Side-chain changes in an antibody Fv directed at a head decoration protein

The target is a head decoration protein from Moraxellaceae, possibly a single domain of the full protein. The site considered here comprises a helix near the C terminus and the loops beside it. The binder is an antibody Fv, whose VH and VL chains are each numbered sequentially rather than by an antibody convention. All structures are models, and the effects on binding are estimates that no experiment has tested.

Target sequence: MNYNYTTEQPLAVDVAPITDSVVPTTATAYSRGDLLVITAGTNVATHSDIATGAQADWHVICLADVTAAEATAKIAAGVEMPVYVAGKFDVAEVKLSGVALTAAQKLAARAYANRSTKITLSVVK

Starting Fv: VH: QVQLPESGPRLVKPSETLSLTCSVSGESVSNINYFWTWIRQHPGKGLEWIGNIHVEGLSDYSPSLKTRLTISIDTSKNQFYLRLNSATAADTAVYYCAREDVDFGSPSSFTEYMDVWGQGTTVTVSS VL: DIVMTQSPLSLPVTPGEPASISCRSSQSLLYINGKNPLDWYLQKPGQSPQLLIYLASNRASGVPDRFSGSGSGTYFTLKISRVEAEDVGVYYCMQSFRESPTFGQGTKVEIK

Co-folded model of the target and the binder:
């Protein structure tokens, strides 16, 4: 099945990204492009805050918007939400809890991606 | 010693573009650990952060100036620039360039502070 | 935007005496790792600003140990244990938490 989401994979991506699914946190909204931390063992997604130092790596990028009500309903139904787990992405498209990153946060997110994930974040000029 | 002299016209007419250059010595503008920053100080007032740029093209602009502001960098000249379009008298200020230390990685805290400042250049916007 | 409010705005001091300046933010500046991205700058008369304190409590290189910073969350203090004549000028706090950096309005310290 082919998905055509307007400009979801802009200039920096050479190949289709790899997707998977994760468990949302109850009553929590997610926006496409959010950087998410995945808890090992439970597969539960929480929002990254890109706190500096050793406190937060992020693992995946949120693929689609999920409202707080939808997250609760997905948990009740045993249905997961989609994420990107690998690929190349424009760093301008990633977010923290629906809010675009500052320039310094973009730099930090790229540094973590290079060391800790199968995701590459690129600066598209 | 890192030095950041500012240069450019001291008098700008209203509606014209305010353009300044920061010439960096003692450090490369290509150093990935630093942002290069503009700050201004209106007469008799405090400091106002304007915006920054990183060699890879990342930048932030103050929301109040964002629609008129461009910051750019030239690695071959080791310089970075301020362009502020549609100048008004409210843009009269002393303009500083600064090196913004952005430290990240484990276990360090990520922070942004200006550890080296230029000496400042006064720009007056009047007819 | 995060609003930074300094107190006092004017601080006449006697050399040899202690001085204290406060800075309050409109929202918490505390990172999960326990650090606060709150900096202090001094602008001496006729000079550009210089960094004194970063991350609330760390002295920048070359800053005398009579300067100290403290505080967390929404309230921060810069202290000068014994004011010297060279310490006159305008002191600014600045936040670099999650939005564009913003400065306090400044505290003018002068010898009385």
């Amino acid at each position: 099945m082919n998905y055509n989401y307007t400009t979801e994979q802009p200039l920096a991506v050479d190949v289709a990204p790899i997707t998977d699914s994760v468990v949302p946190t109850t009553a929590t909204a997610y926006s496409r492009g959010d950087l998410l931390v995945i808890t090992a063992g439970t597969n539960v997604a929480t929002h990254s805050d890109i706190a500096t130092g050793a406190q937060a790596d992020w693992h995946v990028i949120c693929l689609a918007d999920v409202t707080a009500a939808e997250a609760t309903a997905k948990i009740a139904a045993g249905v997961e939400m989609p994420v990107y787990v690998a690929g190349k992405f424009d760093v301008a498209e990633v977010k923290l809890s629906g809010v675009a990153l500052t320039a310094a946060q973009k730099l930090a997110a790229r540094a973590y991606a290079n060391r800790s994930t199968k995701i590459t974040l690129s600066v598209v000029k | 010693q890192v030095q950041l002299p500012e240069s450019g016209p001291r008098l700008v007419k209203p509606s014209e573009t305010l353009s300044l250059t920061c010439s960096v010595s003692g450090e490369s503008v290509s150093n990935i650990n630093y942002f290069w920053t503009w700050i201004r100080q209106h007469p008799g007032k405090g400091l106002e952060w304007i915006g920054n740029i990183h060699v890879e093209g990342l930048s932030d602009y103050s929301p109040s100036l964002k629609t008129r502001l461009t910051i750019s960098i030239d690695t071959s000249k080791n310089q970075f620039y301020l362009r502020l379009n549609s100048a008004t008298a409210a843009d009269t200020a002393v303009y500083y360039c600064a090196r913004e230390d952005v430290d990240f990685g484990s276990p360090s805290s990520f922070t942004e502070y200006m550890d080296v400042w230029g000496q400042g250049t006064t720009v007056t916007v009047s007819s | 935007d995060i609003v930074m409010t300094q107190s006092p705005l004017s601080l006449p001091v006697t050399p040899g005496e202690p001085a204290s300046i406060s800075c309050r933010s409109s929202q918490s500046l505390l990172y999960i790792n326990g650090k606060n991205p709150l900096d202090w700058y001094l602008q001496k008369p006729g000079q550009s600003p210089q960094l004194l304190i970063y991350l609330a409590s760390n002295r920048a290189s070359g800053v005398p140990d009579r300067f100290s910073g403290s505080g967390s969350g929404t309230y921060f203090t810069l202290k000068i244990s014994r004011v010297e004549a060279e310490d006159v000028g305008v002191y600014y706090c600045m936040q670099s938490f999650r939005e564009s950096p913003t400065f306090g309005q400044g505290t003018k310290v002068e010898i009385k």

Each design is made from, and compared with, the best one so far, called the reference. Binder residues are labelled VH or VL, and unlabelled residues belong to the target. The starting Fv, which is the initial reference, cannot be placed reliably on the target.

The first design carries VH L58P in CDR-H2, where the leucine has no assignable contacts. Predicted affinity falls, and the binding mode remains uncertain. Proline restricts the backbone and removes its amide hydrogen, which may suit this loop poorly.

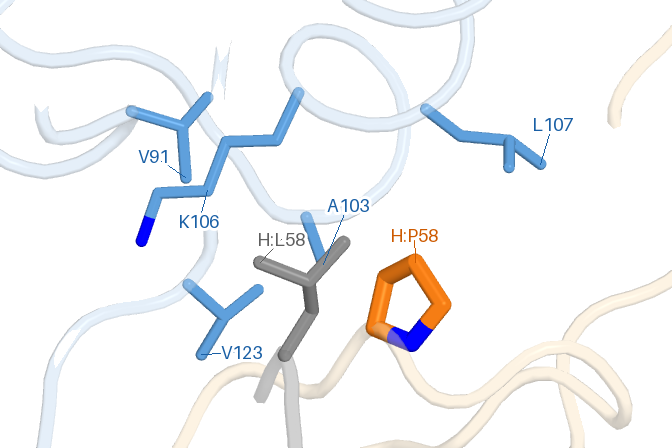
VH L58P near target V91, K106, L107 and V123, with the old side chain gray, the new one orange and target residues blue. The close-ups each come from a single predicted structure, whose polar contacts are dashed; only those that persist from model to model count as bonds in the text.

VH L58E puts a negative charge at the same position. This too lowers predicted affinity and leaves the Fv without a dependable placement. Since both replacements do worse than leucine, a sizeable hydrophobic side chain may be preferred here.

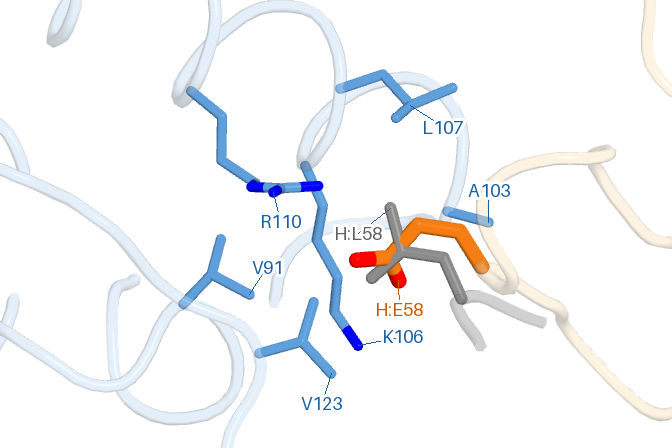
VH L58E with target V91, K106, L107, R110 and V123.

VH S108P/VL I32F alters CDR-H3 and CDR-L1 together, again at residues whose partners are unknown. The pair brings a fall in predicted affinity. No clear binding mode emerges, so neither the stiffer backbone nor the larger side chain can be singled out.

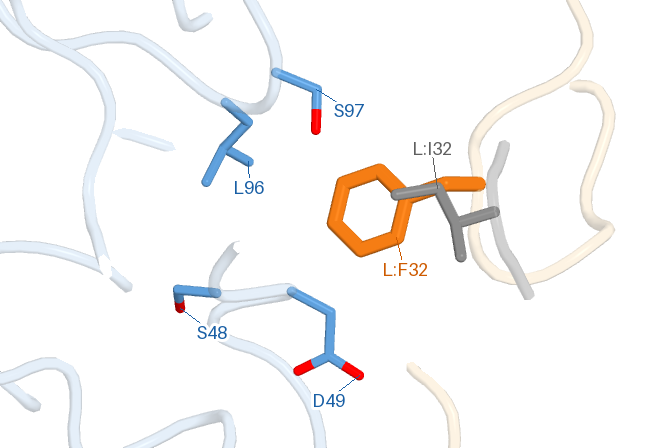
VL I32F near target S48, D49, L96 and S97, with the old binder laid onto the new pose.

VH S109G removes the side chain of a CDR-H3 serine, also without defined contacts. Predicted affinity rises, and this design becomes the reference. The Fv now has a credible position on the target, with the glycine just brushing A51 and T52. So little contact is unlikely to account for the gain; glycine may instead permit a backbone conformation that helps its neighbours reach the target.

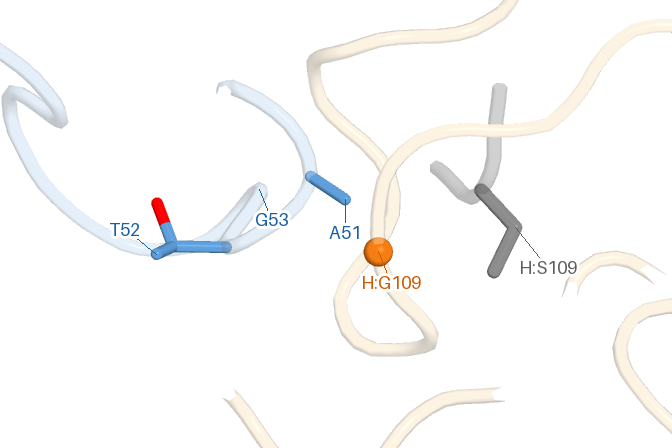
VH S109G beside target A51, T52 and G53.

VH G109L places a branched side chain at that point of light contact with A51 and T52. Predicted affinity falls sharply, and the model loses its defined binding mode. Leucine may disfavor the loop conformation needed in this background, although the result does not establish a general limit on size.

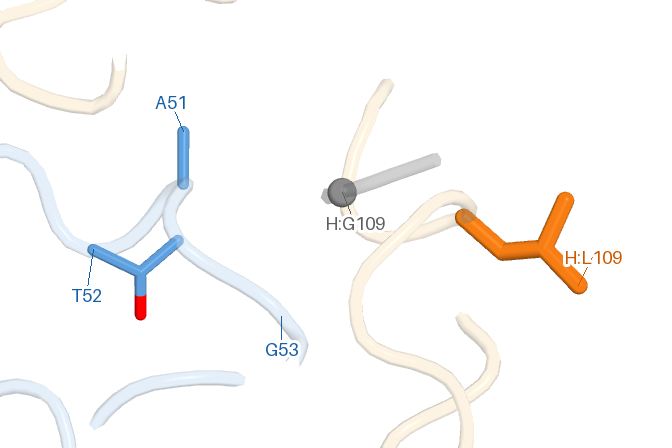
VH G109L near target A51, T52 and G53, with the variant laid onto the earlier design's pose.

VH F35Y/VH F110P changes two phenylalanines. VH F35, in CDR-H1, rests against A103, A104 and L107 on the helix. VH F110, in CDR-H3, contacts A51, A104, Q105 and A108 and forms a main-chain hydrogen bond with A51. The fall in predicted affinity is large, and the Fv can no longer be positioned reliably. Proline could disrupt the backbone pairing, and the tyrosine hydroxyl could disturb a nonpolar contact, but their effects are not separated.

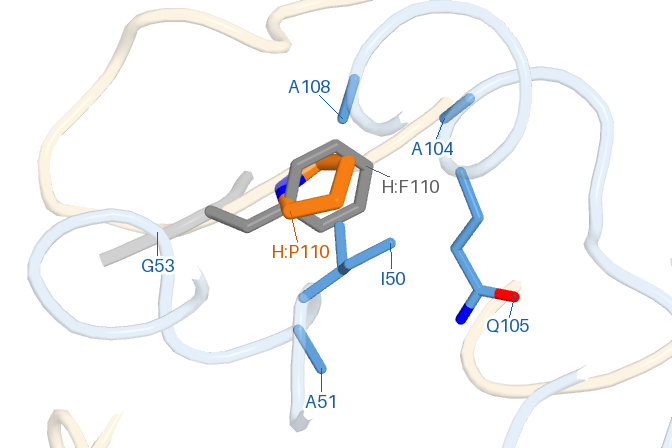
VH F110P with target I50, A51, A104, Q105 and A108.

VH F110L/VL Y31G replaces the same CDR-H3 phenylalanine and strips away a CDR-L1 ring that lies against D49 and A51. Predicted affinity rises, and both substitutions are carried forward. The leucine sits against I50, A51 and Q105 without the main-chain hydrogen bond, while the glycine only grazes D49 and T52. Leucine may fit well between loop and helix, but the contacts do not explain the gain or show which substitution supplies it.

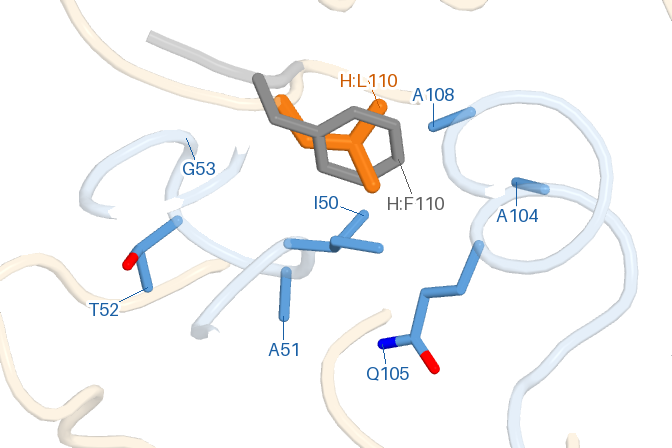
VH F110L among target I50, A51, T52, A104, Q105 and A108.

VH F104I concerns a CDR-H3 ring that covers L107, A108, A111 and Y112 while its backbone hydrogen-bonds to Y112. Predicted affinity is essentially unchanged, so the reference stands. Isoleucine keeps the hydrogen bond but packs only against A108, suggesting that the ring's broader coverage is dispensable.

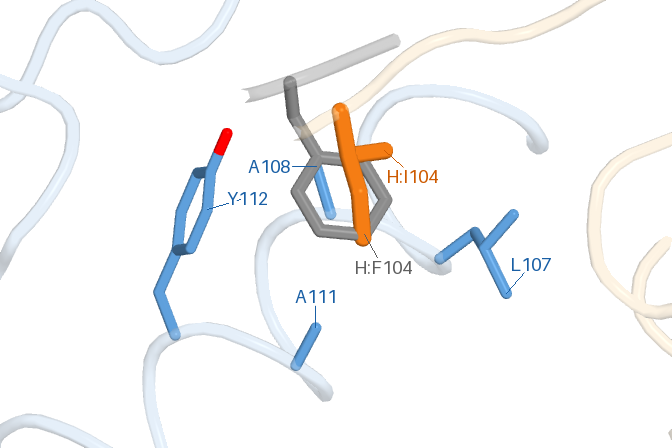
VH F104I facing target L107, A108, A111 and Y112.

VL G31E adds an acidic side chain where glycine grazes D49 and T52. Predicted affinity holds level, and the substitution is not kept. The glutamate makes only marginal contact with A51. The backbone hydrogen bond to Y112 passes from VH F104 to VH G105, VH L110 gains a main-chain bond with A51, and VL I32 loses its backbone bond to D49. These changes may roughly cancel.

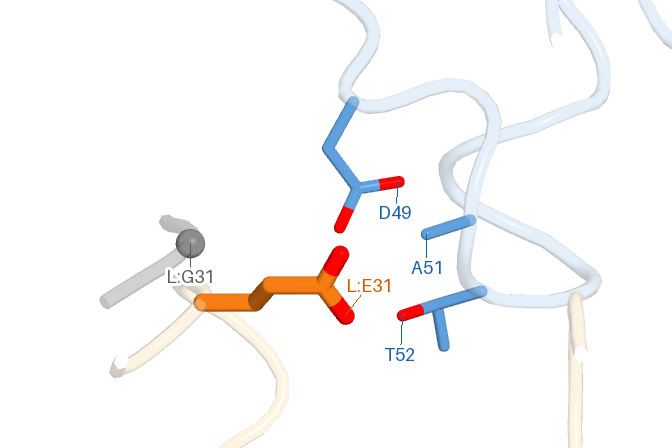
VL G31E near target D49, A51 and T52.

VL S96T adds a methyl group to a CDR-L3 residue that scarcely reaches Q105. A rise in predicted affinity makes this the new reference. Threonine touches Q105 just as lightly, so the contacts offer no explanation; its branched side chain might steady the loop.

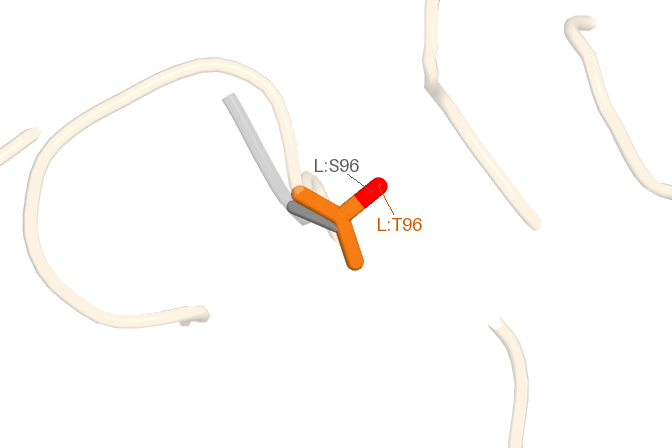
VL S96T, with no target residue close enough to be drawn.

VH F35Y/VL E99Q adds a hydroxyl to the ring on A103, A104 and L107 and neutralizes a CDR-L3 glutamate at the edge of T102. Predicted affinity falls. The tyrosine hydrogen-bonds to the backbone of A103 and stays against A103 and L107, but leaves A104. The glutamine skims A100, L101, T102 and K106. Meanwhile, VH D60 loses its contact with T102 and its own hydrogen bond to the A103 backbone. The tyrosine may therefore displace an existing partner rather than add a bond, though the lost charge could also matter.

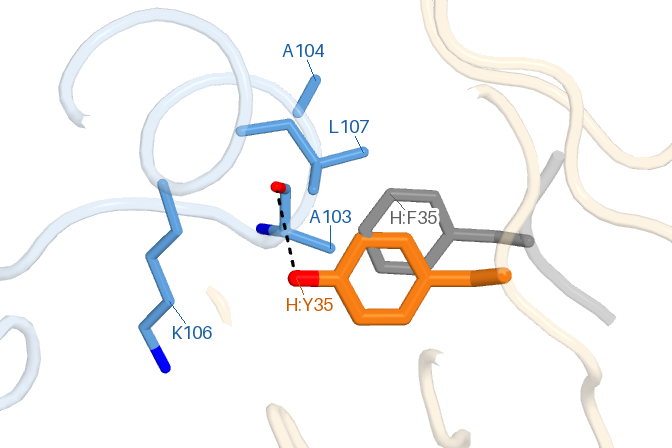
VH F35Y against target A103, A104, K106 and L107.

VL K35R exchanges one basic residue for another in CDR-L1, where lysine lightly touches T52. There is no appreciable change in predicted affinity, and lysine stays. Arginine lies more fully against T52, but this peripheral contact seems to contribute little.

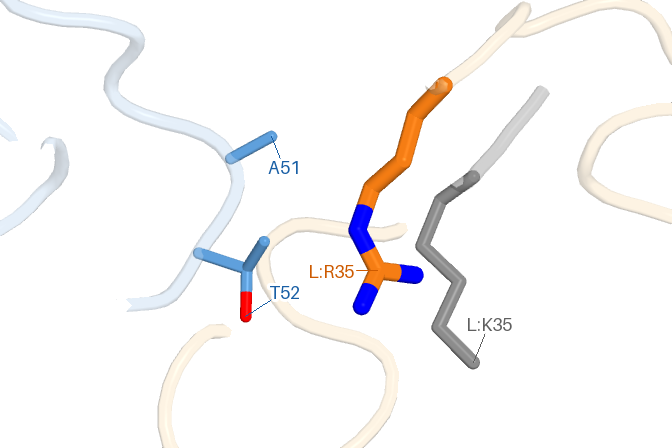
VL K35R beside target A51 and T52.

VH G109Y/VL N33Q enlarges the glycine, which now brushes T52 and G53, and lengthens a CDR-L1 asparagine resting on A54. Predicted affinity remains about the same, and neither substitution is retained. The tyrosine skirts T52, G53 and A54, while the glutamine keeps only a faint contact with A54. A large residue can thus be accommodated at VH 109 in this combination. The earlier result with leucine may reflect its branched shape or the different residues then around it.

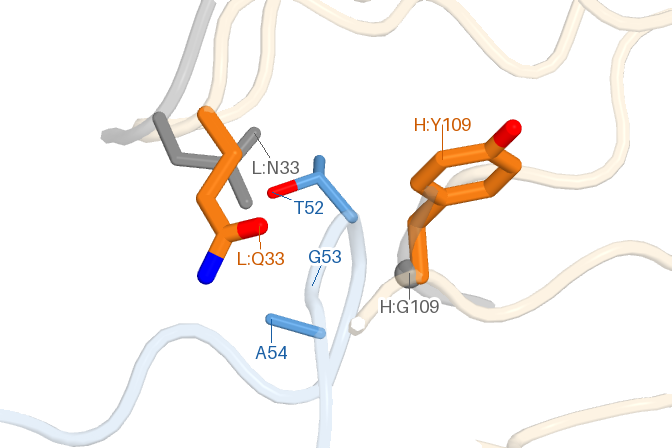
VL N33Q and VH G109Y near target T52, G53 and A54.

VL G31Y/VL N33S restores the original tyrosine where glycine grazes D49 and T52, and shortens the asparagine on A54. Predicted affinity rises, and the design becomes the reference. The tyrosine lies against D49 and A51 and hydrogen-bonds to Q105, while the serine bonds to D49 through both backbone and side chain. VH L110 also gains the main-chain bond with A51, and VL I32 settles against Q55. The short serine plausibly lets CDR-L1 close around D49, although the gain belongs to the pair. The return of tyrosine also cautions against crediting its earlier removal.

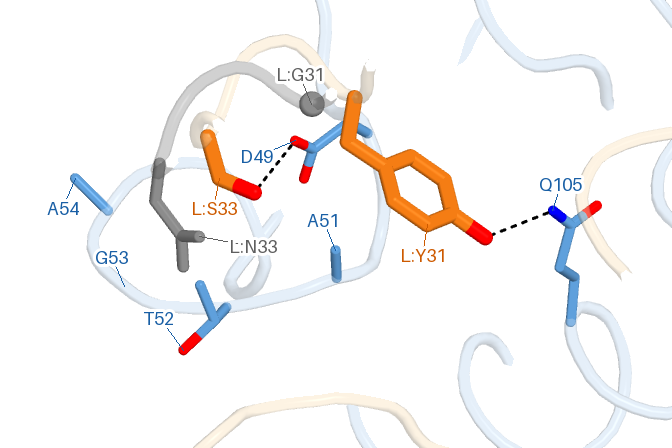
VL N33S and VL G31Y with target D49, A51, T52, A54 and Q105.

This design is the best overall. It differs from the start by VH S109G/VH F110L/VL N33S/VL S96T, and its predicted affinity is far higher, although the modelled interface is only moderately certain.

Final Fv: VH: QVQLPESGPRLVKPSETLSLTCSVSGESVSNINYFWTWIRQHPGKGLEWIGNIHVEGLSDYSPSLKTRLTISIDTSKNQFYLRLNSATAADTAVYYCAREDVDFGSPSGLTEYMDVWGQGTTVTVSS VL: DIVMTQSPLSLPVTPGEPASISCRSSQSLLYISGKNPLDWYLQKPGQSPQLLIYLASNRASGVPDRFSGSGSGTYFTLKISRVEAEDVGVYYCMQTFRESPTFGQGTKVEIK

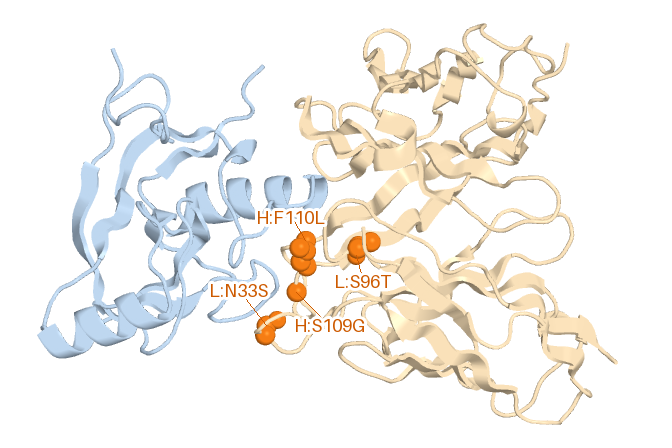
The final complex, with the target pale blue, the binder pale orange and side chains that differ from the start as orange spheres.

The predictions favor a binder that holds both the helix and the loop containing D49. On the helix, the face formed by A103, A104, L107 and A108 takes hydrophobic side chains: VH F35, VH L58, VH V102 and VH F104, where isoleucine serves about as well. Polar residues border this patch, with VH D60 bonding to the A103 backbone and VH E56 forming a salt bridge with R110, though neither was varied. VH L110 spans helix and loop, pairing its backbone with A51. Around D49 and Q105, the favored arrangement is tyrosine at VL 31 with a small hydrogen-bonding residue at VL 33. Glycine at VH 109 and threonine at VL 96 appear to help indirectly.

The models argue against proline or glutamate at VH 58 and leucine at VH 109. More tentatively, because they were tried only in pairs, they disfavor proline at VH 108 or VH 110, tyrosine at VH 35, phenylalanine at VL 32 and glutamine at VL 99. Extra bulk near T52 brings no predicted benefit.